# Designing an antibody Fv against a bacterial SH3 domain-containing protein

The surface this antibody covers is a patch of beta strands and neighbouring loops on an SH3 domain-containing protein from Gammaproteobacteria. It includes an acidic loop, exposed backbone, an arginine and several aromatic side chains.

Target sequence: MQFLVINPHSSQYPNPIQFNAGEQVSLGVEDTEFPGWVRTTTGDGNQGWAPKSYFRVENGEAIALCDYSARELDTQVGEHLTLKQSLLGWGWVENAQGERGWVPLNTLKMAG

Starting Fv: VH: QITLKESGPTLVKPTQTLTLTCTVSGFSLTSAGIHWIRQPPGKALEWLGVIFVTGSTEYNAAFMSRLTITKDNSKNQVVLTMNNMDPVDTATYYCARLPGMKREEYYWGQGTLVTVSS VL: DIQMTQSPSSLSASVGDRVTITCKASQDISAFIAWYQQKPGKAPKLLIYDNSKLQTGVPDRFSGSGYGTDFTFTISSLQPEDIATYFCQQEKSYPLTFGQGTKLEIK

Predicted structure:
Amino acid sequence: MQFLVINPHSSQYPNPIQFNAGEQVSLGVEDTEFPGWVRTTTGDGNQGWAPKSYFRVENGEAIALCDYSARELDTQVGEHLTLKQSLLGWGWVENAQGERGWVPLNTLKMAG
Amino acid sequence: QITLKESGPTLVKPTQTLTLTCTVSGFSLTSAGIHWIRQPPGKALEWLGVIFVTGSTEYNAAFMSRLTITKDNSKNQVVLTMNNMDPVDTATYYCARLPGMKREEYYWGQGTLVTVSS
Amino acid sequence: DIQMTQSPSSLSASVGDRVTITCKASQDISAFIAWYQQKPGKAPKLLIYDNSKLQTGVPDRFSGSGYGTDFTFTISSLQPEDIATYFCQQEKSYPLTFGQGTKLEIK
């Protein structure tokens, strides 16, 4: 489904976290703008944000249920994006160059 | 430019209810949660609570029996209400927008000193 | 609640000195820590977030490190404008909690 960028997005995480199913991570507090996203520290010590629902917590340990990348896309007003997945106020999108990443859904509107 | 400003009484008598208003400018309360944090003179900062964009709240358990945080998005106001004030509650009270997922930017109000004495 | 115990409580150093401040968390917070600077009569200023990342506009003489329960904040070469009180803050869980502060003075 095609969407139009109505506000630009610039990534705040030039080295985004990623993990595979079965990996252990550490979780922090939930975001106050996007509830359901939690601070996440991966095994390499890198920090970012991930959906709380992507983990199971057993004995205080968070174990990933799926593969995930926190990669974001930089966008410009007027750009057309294909929405692949929406989750908790963010969309996993693909641009015309085939690059994929997260953008806030409130920067987009449905194209025509 | 983004600002937060605390307003309300600077002197409160013991047992009275304190009401402080945080007025925000340059952003919408639908796009950021707001924290209340206080600092007694010469002491560490104490987190009181947060109101999420959804209107949900988290409170510090030490204060939750007498603490309420509400907001009015259309007025750009977040309101702290604290019942049964005591001289130990004398502090500078801050509202703050802390870093989050979309933005690493943070903003604190300048703070307002509230003195509790008879 | 997670307690943050900071040391030393005060520190006096000369311009150009390396300054080190530590925080100990009462339980494992992995790397969910931030460091603030506060000058008298002012709100706290965020210096370091996510353990070791500098906030925009913060000079690179400031750094943070650690993992688990033991964390270190360093000023590599003290400047006159660095006179302030410094706090750590954990972001592992609510309530957010702060160290009691280290008052830094220059000889």
């Amino acid at each position: 489904m095609q969407f139009l960028v109505i506000n630009p997005h610039s990534s705040q995480y030039p080295n985004p976290i990623q993990f595979n199913a079965g990996e252990q991570v550490s979780l922090g507090v939930e975001d106050t703008e996007f509830p359901g996203w939690v601070r996440t520290t991966t095994g390499d010590g890198n920090q970012g944000w991930a959906p709380k629902s992507y983990f199971r917590v057993e004995n205080g340990e968070a174990i990933a249920l799926c593969d995930y990348s926190a990669r974001e896309l930089d966008t410009q007003v007027g750009e057309h994006l294909t929405l692949k997945q929406s989750l908790l106020g963010w969309g996993w999108v693909e641009n015309a160059q085939g690059e994929r990443g997260w953008v806030p859904l409130n920067t987009l509107k449905m194209a025509g | 430019q983004i600002t937060l400003k605390e307003s309300g009484p600077t002197l409160v008598k013991p047992t009275q209810t304190l009401t402080l208003t945080c007025t925000v400018s340059g952003f919408s309360l639908t796009s950021a949660g707001i924290h209340w944090i206080r600092q007694p003179p010469g002491k560490a900062l104490e987190w009181l609570g947060v109101i999420f964009v959804t209107g949900s709240t988290e409170y510090n358990a030490a204060f939750m029996s007498r603490l309420t945080i509400t907001k009015d998005n259309s007025k750009n106001q977040v309101v702290l209400t604290m019942n049964n004030m005591d001289p130990v509650d004398t502090a500078t009270y801050y509202c703050a927008r802390l870093p989050g997922m979309k933005r690493e930017e943070y903003y604190w109000g300048q703070g307002t000193l509230v003195t509790v004495s008879s | 609640d997670i307690q943050m115990t900071q040391s030393p409580s005060s520190l006096s150093a000369s311009v150009g000195d390396r300054v080190t401040i530590t925080c100990k968390a009462s339980q494992d917070i992995s790397a969910f820590i931030a460091w603030y600077q506060q000058k008298p009569g002012k709100a706290p200023k965020l210096l370091i977030y996510d353990n070791s990342k500098l906030q925009t506009g913060v000079p690179d003489r400031f750094s943070g490190s650690g993992y688990g329960t033991d964390f270190t904040f360093t000023i590599s070469s003290l400047q006159p404008e660095d006179i302030a009180t410094y706090f750590c803050q954990q972001e592992k869980s609510y309530p957010l909690t702060f160290g009691q502060g280290t008052k830094l003075e220059i000889k």

All structures and binding effects described here are computed predictions, not measurements. Binder residues are labelled VH or VL, and numbering is sequential along each chain. Each mutant is made from the current lead, the best design so far, and compared with it.

## VH S31A and VH H35P

Q: What happens when CDR-H1 takes both VH S31A and VH H35P?

A: Predicted binding is weaker. VH A31 only grazes target E33, as the serine does, while VH P35 loses the histidine's marginal contact with target T32. So little contact changes that proline may instead be disturbing the strand beneath the loop, though neither replacement is tested alone.

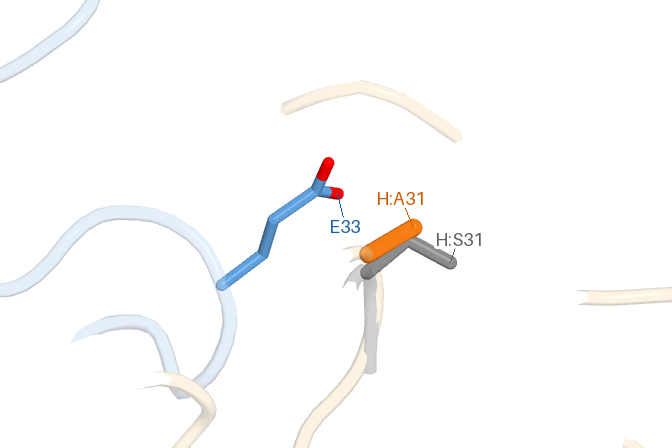
VH S31A beside target E33, with the old side chain gray, the new one orange and target residues blue. In every panel, a dashed line is a polar contact in that particular model; only those that persist from model to model count as bonds in the text.

## VH F52Y

Q: How does adding a hydroxyl in CDR-H2, through VH F52Y, affect the design?

A: It is predicted to be tolerated, and the current lead stays. The ring still rests against target T32 but exchanges target D31 for E30. The hydrogen bond from the VH G33 backbone to target T32 disappears without an evident net cost.

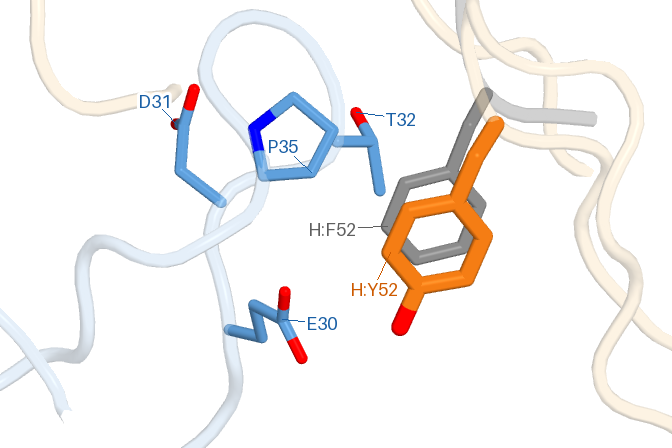
VH F52Y with target E30, D31, T32 and P35.

## VH G33L and VL E91P

Q: What follows from pairing VH G33L in CDR-H1 with VL E91P in CDR-L3?

A: The pair is predicted to be severely damaging. In the current lead, the VH G33 backbone bonds to target T32, and VL E91 makes a backbone hydrogen bond with target V29 and a salt bridge with target R39. The mutant cannot be placed reliably. Leucine may crowd the interface, and proline lacks both charge and a backbone NH, so either could be responsible.

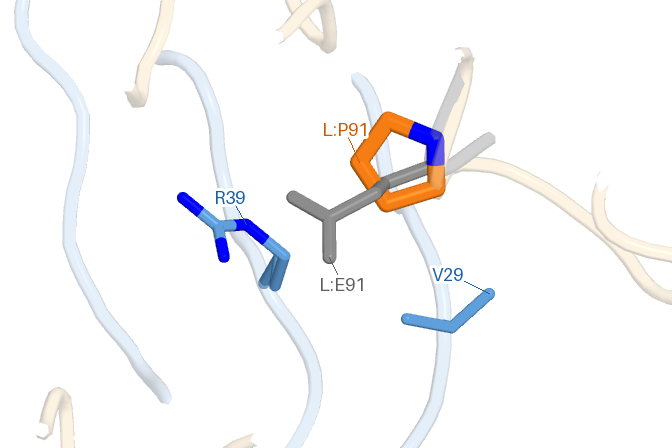
VL E91P, laid onto the earlier design's pose, with target V29 and R39.

## VH G33P

Q: What does VH G33P do on its own?

A: The modelled interaction gets much weaker. Glycine brings its backbone within hydrogen-bonding distance of target T32, whereas the proline mutant has no dependable binding arrangement. Proline's ring and restricted geometry probably prevent that close approach.

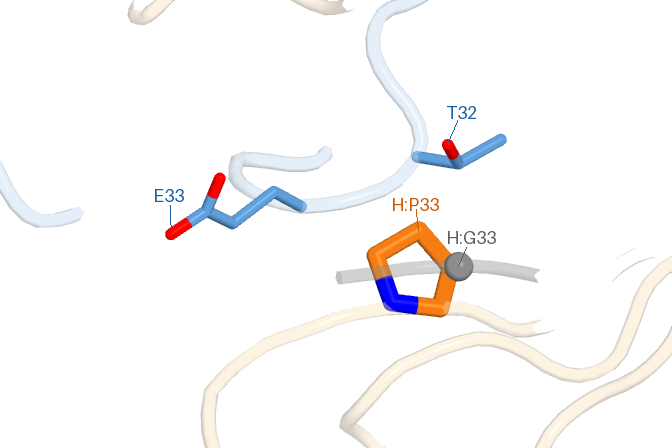
VH G33P with target T32 and E33.

## VH G33E and VH G100N

Q: How do the polar replacements VH G33E and VH G100N fare together?

A: This mutant scores far below the current lead. VH G33 bonds to target T32, while VH G100 in CDR-H3 lightly brushes target Y13, D31 and W49. The new contacts are too uncertain to describe. Added bulk at either site, or a negative charge beside the acidic loop, could explain the result.

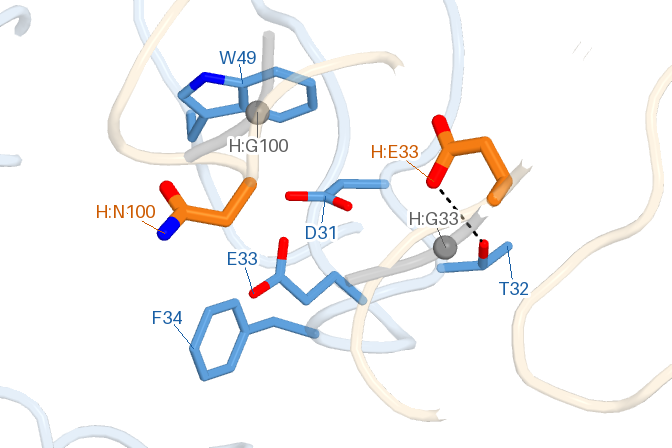
VH G100N and VH G33E with target D31, T32, E33, F34 and W49.

## VH F52H and VL K92T

Q: What is the effect of combining VH F52H with VL K92T?

A: The combination is predicted to be harmful. VH H52 keeps contact with target T32 but loses D31, and VH G33 loses its bond to target T32. In CDR-L3, VL T92 trades the lysine's hydrogen bond to the target L27 backbone for backbone pairing with target V29. VL S30 gains a bond to target T41. These mixed changes do not single out a cause.

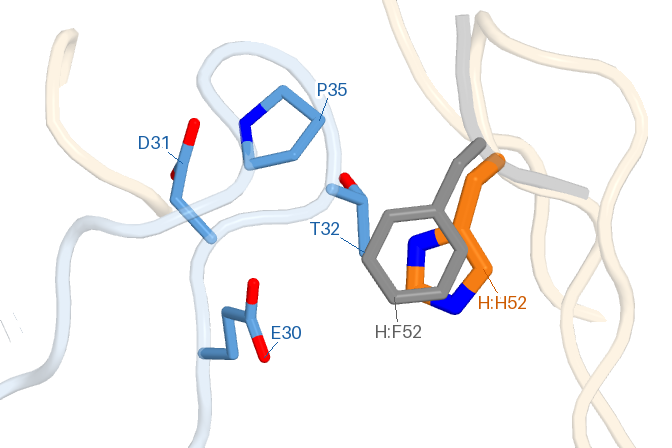
VH F52H with target E30, D31, T32 and P35.

## VH G100H

Q: What happens when VH G100H puts a ring into CDR-H3?

A: Predicted binding is far weaker. Where glycine skims target Y13, D31 and W49, histidine lies against target E33 and hydrogen-bonds to it. VL S30 gains a bond to target S26, while VH F52 loses target D31. The added bonds evidently do not compensate, perhaps because the loop needs glycine's small size or flexibility.

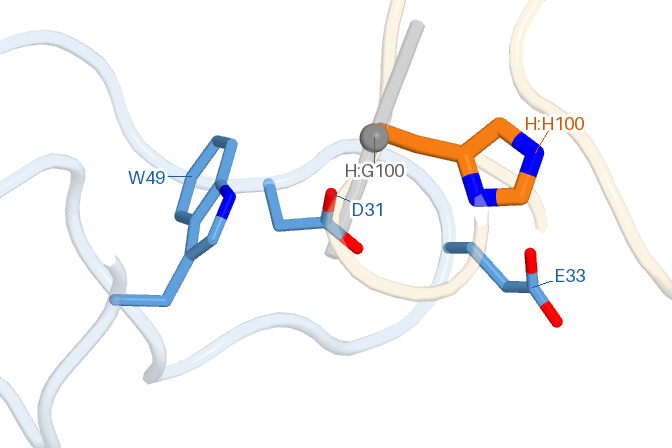
VH G100H with target D31, E33 and W49.

## VH F52L

Q: How does the design respond when VH F52L removes an aromatic ring?

A: It scores level with the current lead, which is retained. Leucine gives up target D31 but still covers target T32. This suggests that a smaller hydrophobic side chain can do the job.

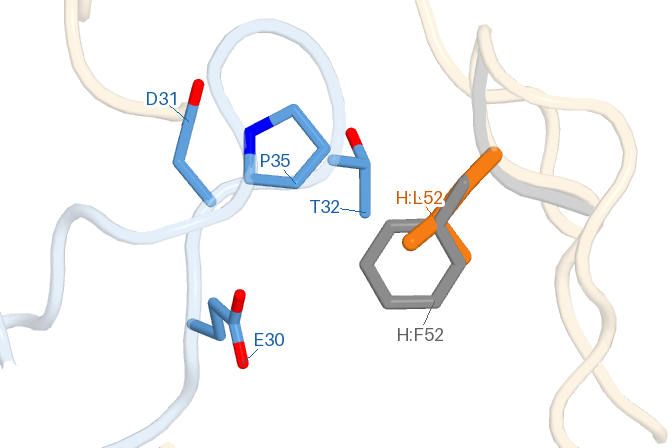
VH F52L with target E30, D31, T32 and P35.

## VH T54Y and VL F32I

Q: What comes of VH T54Y in CDR-H2 together with VL F32I in CDR-L1?

A: Predicted binding is essentially unchanged, and neither is kept. VH Y54 turns a glancing contact with target P35 into close packing. VL F32 spreads over target S26 to G28 and R39 to T41; isoleucine retains only R39 and adds a backbone bond to target Q47. Elsewhere, VH V50 meets target T32 and VL K92 bonds to target S26. Gains may be offsetting losses.

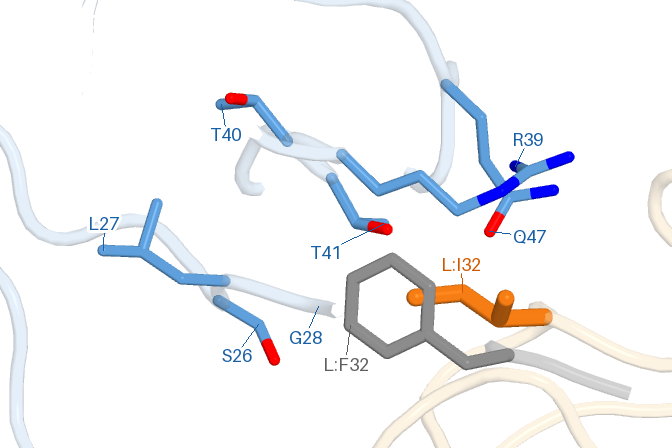
VL F32I with target S26 to G28, R39 to T41 and Q47.

## VH M101R

Q: What does a positive charge in CDR-H3, from VH M101R, do?

A: It is predicted to be advantageous, and this mutant becomes the current lead. Arginine preserves methionine's backbone bond to target D31 and its packing against target D31, W37, W49 and W90. It adds contact with target F34 and a salt bridge to target E72, while VH V50 settles against target T32. Its long stem and charged tip plausibly suit an aromatic pocket bordered by acids.

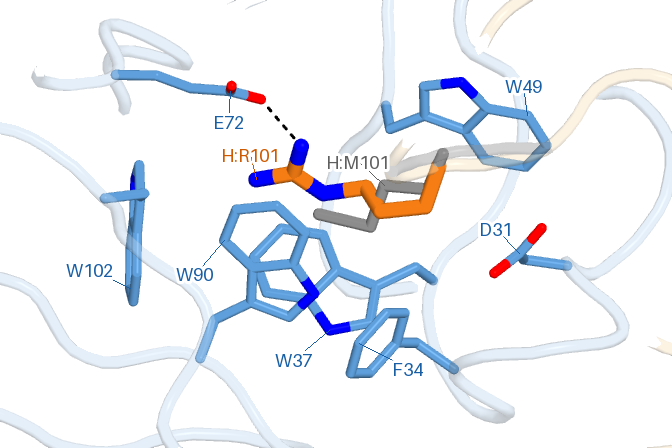
VH M101R with target D31, F34, W37, W49, E72, W90 and W102.

## VH V53T and VL Y94R

Q: How does the design fare with VH V53T and VL Y94R?

A: The modelled interaction gets stronger, and both are carried forward. VH T53 keeps valine's backbone pairing with target T32 and its contact with E33, adding hydrogen bonds to the backbone of both. VL R94, like the tyrosine, touches target V29 and bonds to the target E30 backbone.

Among nearby shifts, VH T54 meets target P35, VH F52 loses target E30 and D31, and VH E58 approaches the like-charged target E30. The new hydroxyl is an appealing explanation, but neither replacement is isolated.

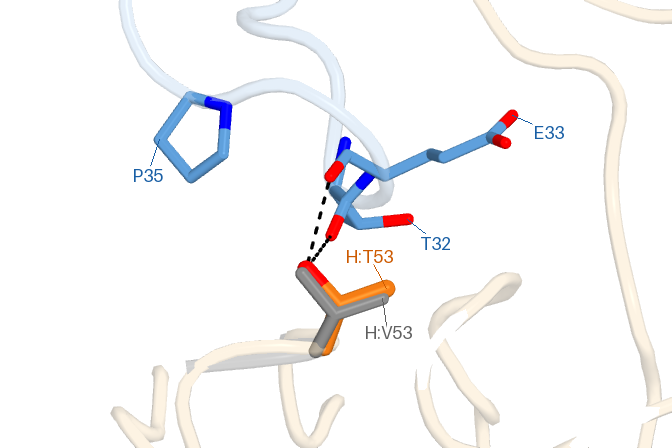
VH V53T with target T32, E33 and P35.

## VH T53S

Q: What changes when VH T53S removes a methyl group?

A: The replacement is predicted to be harmless, though the current lead keeps threonine. Serine reproduces the bonds to target T32 and E33 and the packing against E33. The shared hydroxyl therefore seems more relevant than the methyl.

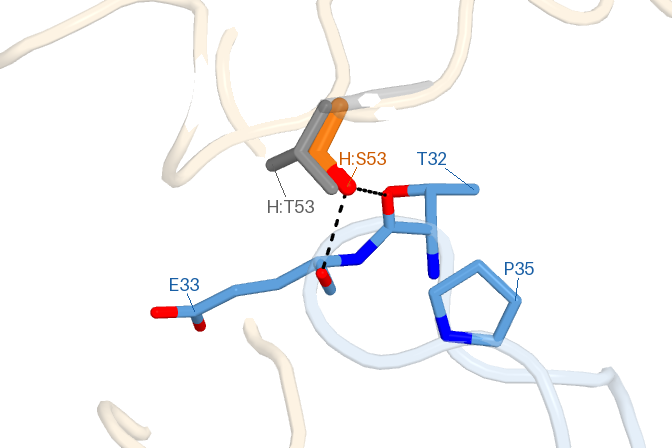
VH T53S with target T32, E33 and P35.

## VH F52M and VL D50N

Q: What results from VH F52M combined with VL D50N in CDR-L2?

A: The modelled interaction holds steady, and the current lead stays. VH M52 keeps target T32 but loses P35. VL N50 still touches target Q47, with a hydrogen bond to target R39 in place of the salt bridge. VH E58 also moves away from target E30, so relief from repulsion could mask a cost.

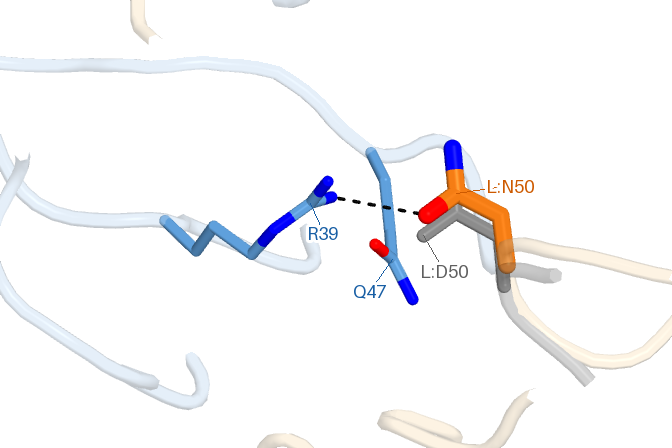
VL D50N with target R39 and Q47.

## VH T53Y

Q: How does VH T53Y, with its hydroxyl on a ring, compare?

A: It scores far below the current lead. Backbone pairing with target T32 survives, and the ring lies against target E33 and P35, but threonine's additional bonds to the target backbone vanish. VH F52 and VH T54 both lose target P35. Despite a new salt bridge from VH R97 to target E33, tyrosine appears too long for this site.

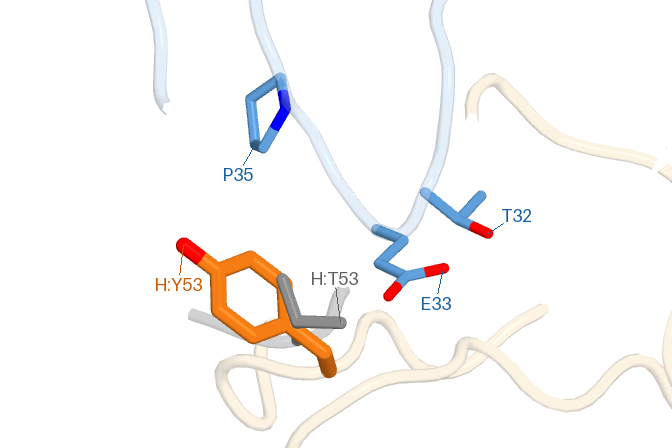
VH T53Y with target T32, E33 and P35.

## VH H35W and VH G100A

Q: What is the outcome of VH H35W together with VH G100A?

A: The pair is predicted to be very harmful. VH W35, like histidine, hardly reaches target T32. VH A100 presses on target D31 and W49 more closely than glycine and bonds to W49 through its backbone. VL K92 loses backbone pairing with target V29, and VH E58 leaves target E30. Either larger residue might shift the fit.

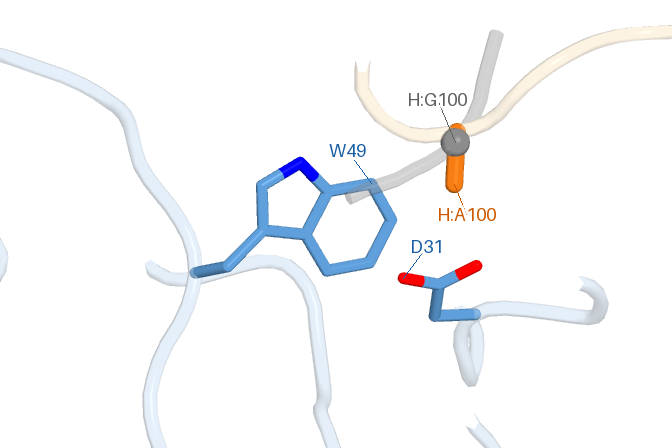
VH G100A with target D31 and W49.

## VH E104N

Q: What happens when VH E104N removes a negative charge from CDR-H3?

A: Predicted binding is stronger, making this the current lead. Glutamate hydrogen-bonds to target Y13 and forms a salt bridge with target R39, yet asparagine makes no lasting contact. VH F52 gains target E30 and VH K102 gains target Q12, but VH R101 loses its bond to target D31 and VH R103 nears the like-charged target R39. The contacts do not explain the gain; carrying less negative charge toward an acidic surface may contribute.

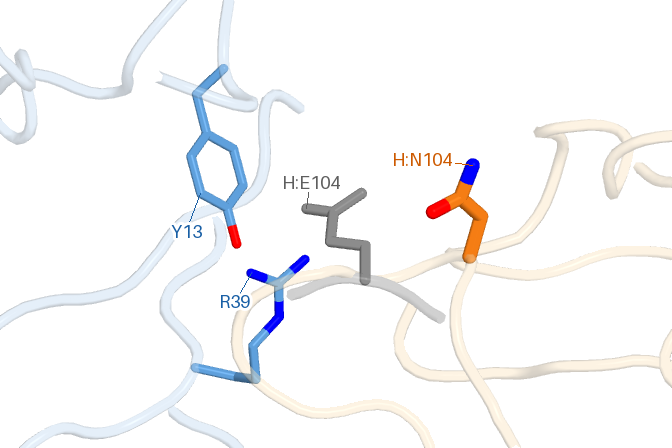
VH E104N with target Y13 and R39.

## VL K92A

Q: What does shortening a CDR-L3 side chain through VL K92A do?

A: It is predicted to be tolerated but is not adopted. Lysine's bonds to the backbone of target L27 and V29 give way to faint contact. VL E91 takes over the pairing with target V29 and VL S30 rests against target T41, which may compensate.

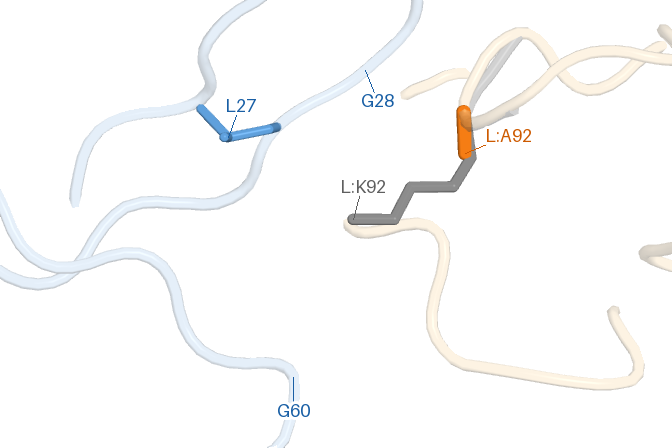
VL K92A with target L27, G28 and G60.

## VH G33S

Q: How does VH G33S in CDR-H1 affect the design?

A: The modelled interaction gets weaker, so glycine stays. In the current lead it only brushes target T32, whereas serine packs against that residue and hydrogen-bonds to it. However, VH T53 loses a bond to the target T32 backbone, and VH F52 and VH E58 draw away from target E30. Even a small side chain seems to unsettle CDR-H2.

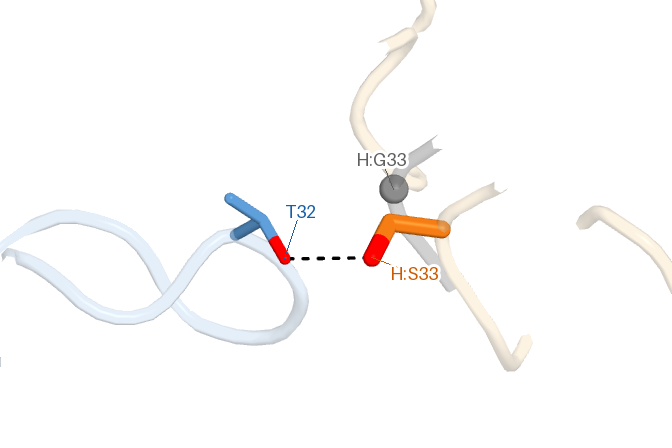
VH G33S with target T32.

## The design with VH V53T, VH M101R, VH E104N and VL Y94R

The best design carries these four replacements. Its predicted binding is far stronger than that of the starting Fv, and its interface is modelled with confidence.

Final Fv: VH: QITLKESGPTLVKPTQTLTLTCTVSGFSLTSAGIHWIRQPPGKALEWLGVIFTTGSTEYNAAFMSRLTITKDNSKNQVVLTMNNMDPVDTATYYCARLPGRKRNEYYWGQGTLVTVSS VL: DIQMTQSPSSLSASVGDRVTITCKASQDISAFIAWYQQKPGKAPKLLIYDNSKLQTGVPDRFSGSGYGTDFTFTISSLQPEDIATYFCQQEKSRPLTFGQGTKLEIK

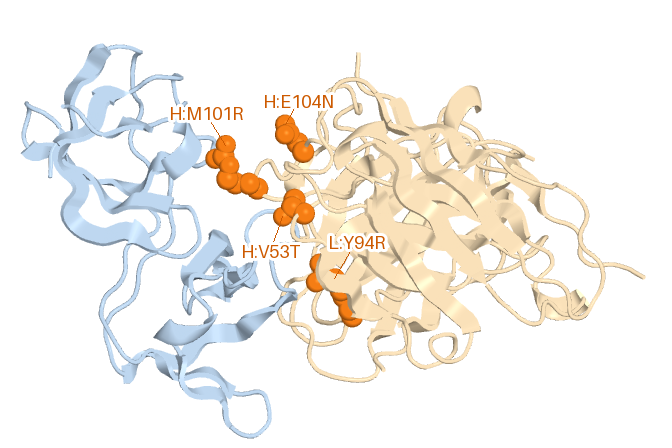
The final complex, with the target pale blue, the binder pale orange and side chains that differ from the start as orange spheres.

## What this target wants from a binder

At the target's acidic loop, the predictions favor a short hydroxyl side chain, threonine or serine, at VH 53 to bond with the backbone of target T32 and E33. VH 52 is more permissive, accepting phenylalanine, tyrosine or leucine against target T32.

In CDR-H3, they favor arginine at VH 101 against target W49 and W90, although its salt bridge to target E72 is absent from the final model. Neutral asparagine is preferred to glutamate at VH 104.

Along the strands, the favored design lays VL F32 across the surface, offers target R39 an acidic or polar partner at VL 50, and pairs CDR-L3 backbone with target V29. VL R94 also covers target V29, but is supported only in combination with VH T53.

The predictions argue against tyrosine at VH 53 and against replacing the glycines at VH 33 and VH 100, even when a new side chain adds a hydrogen bond. Replacing VH H35 also looks risky, though that evidence comes only from paired replacements.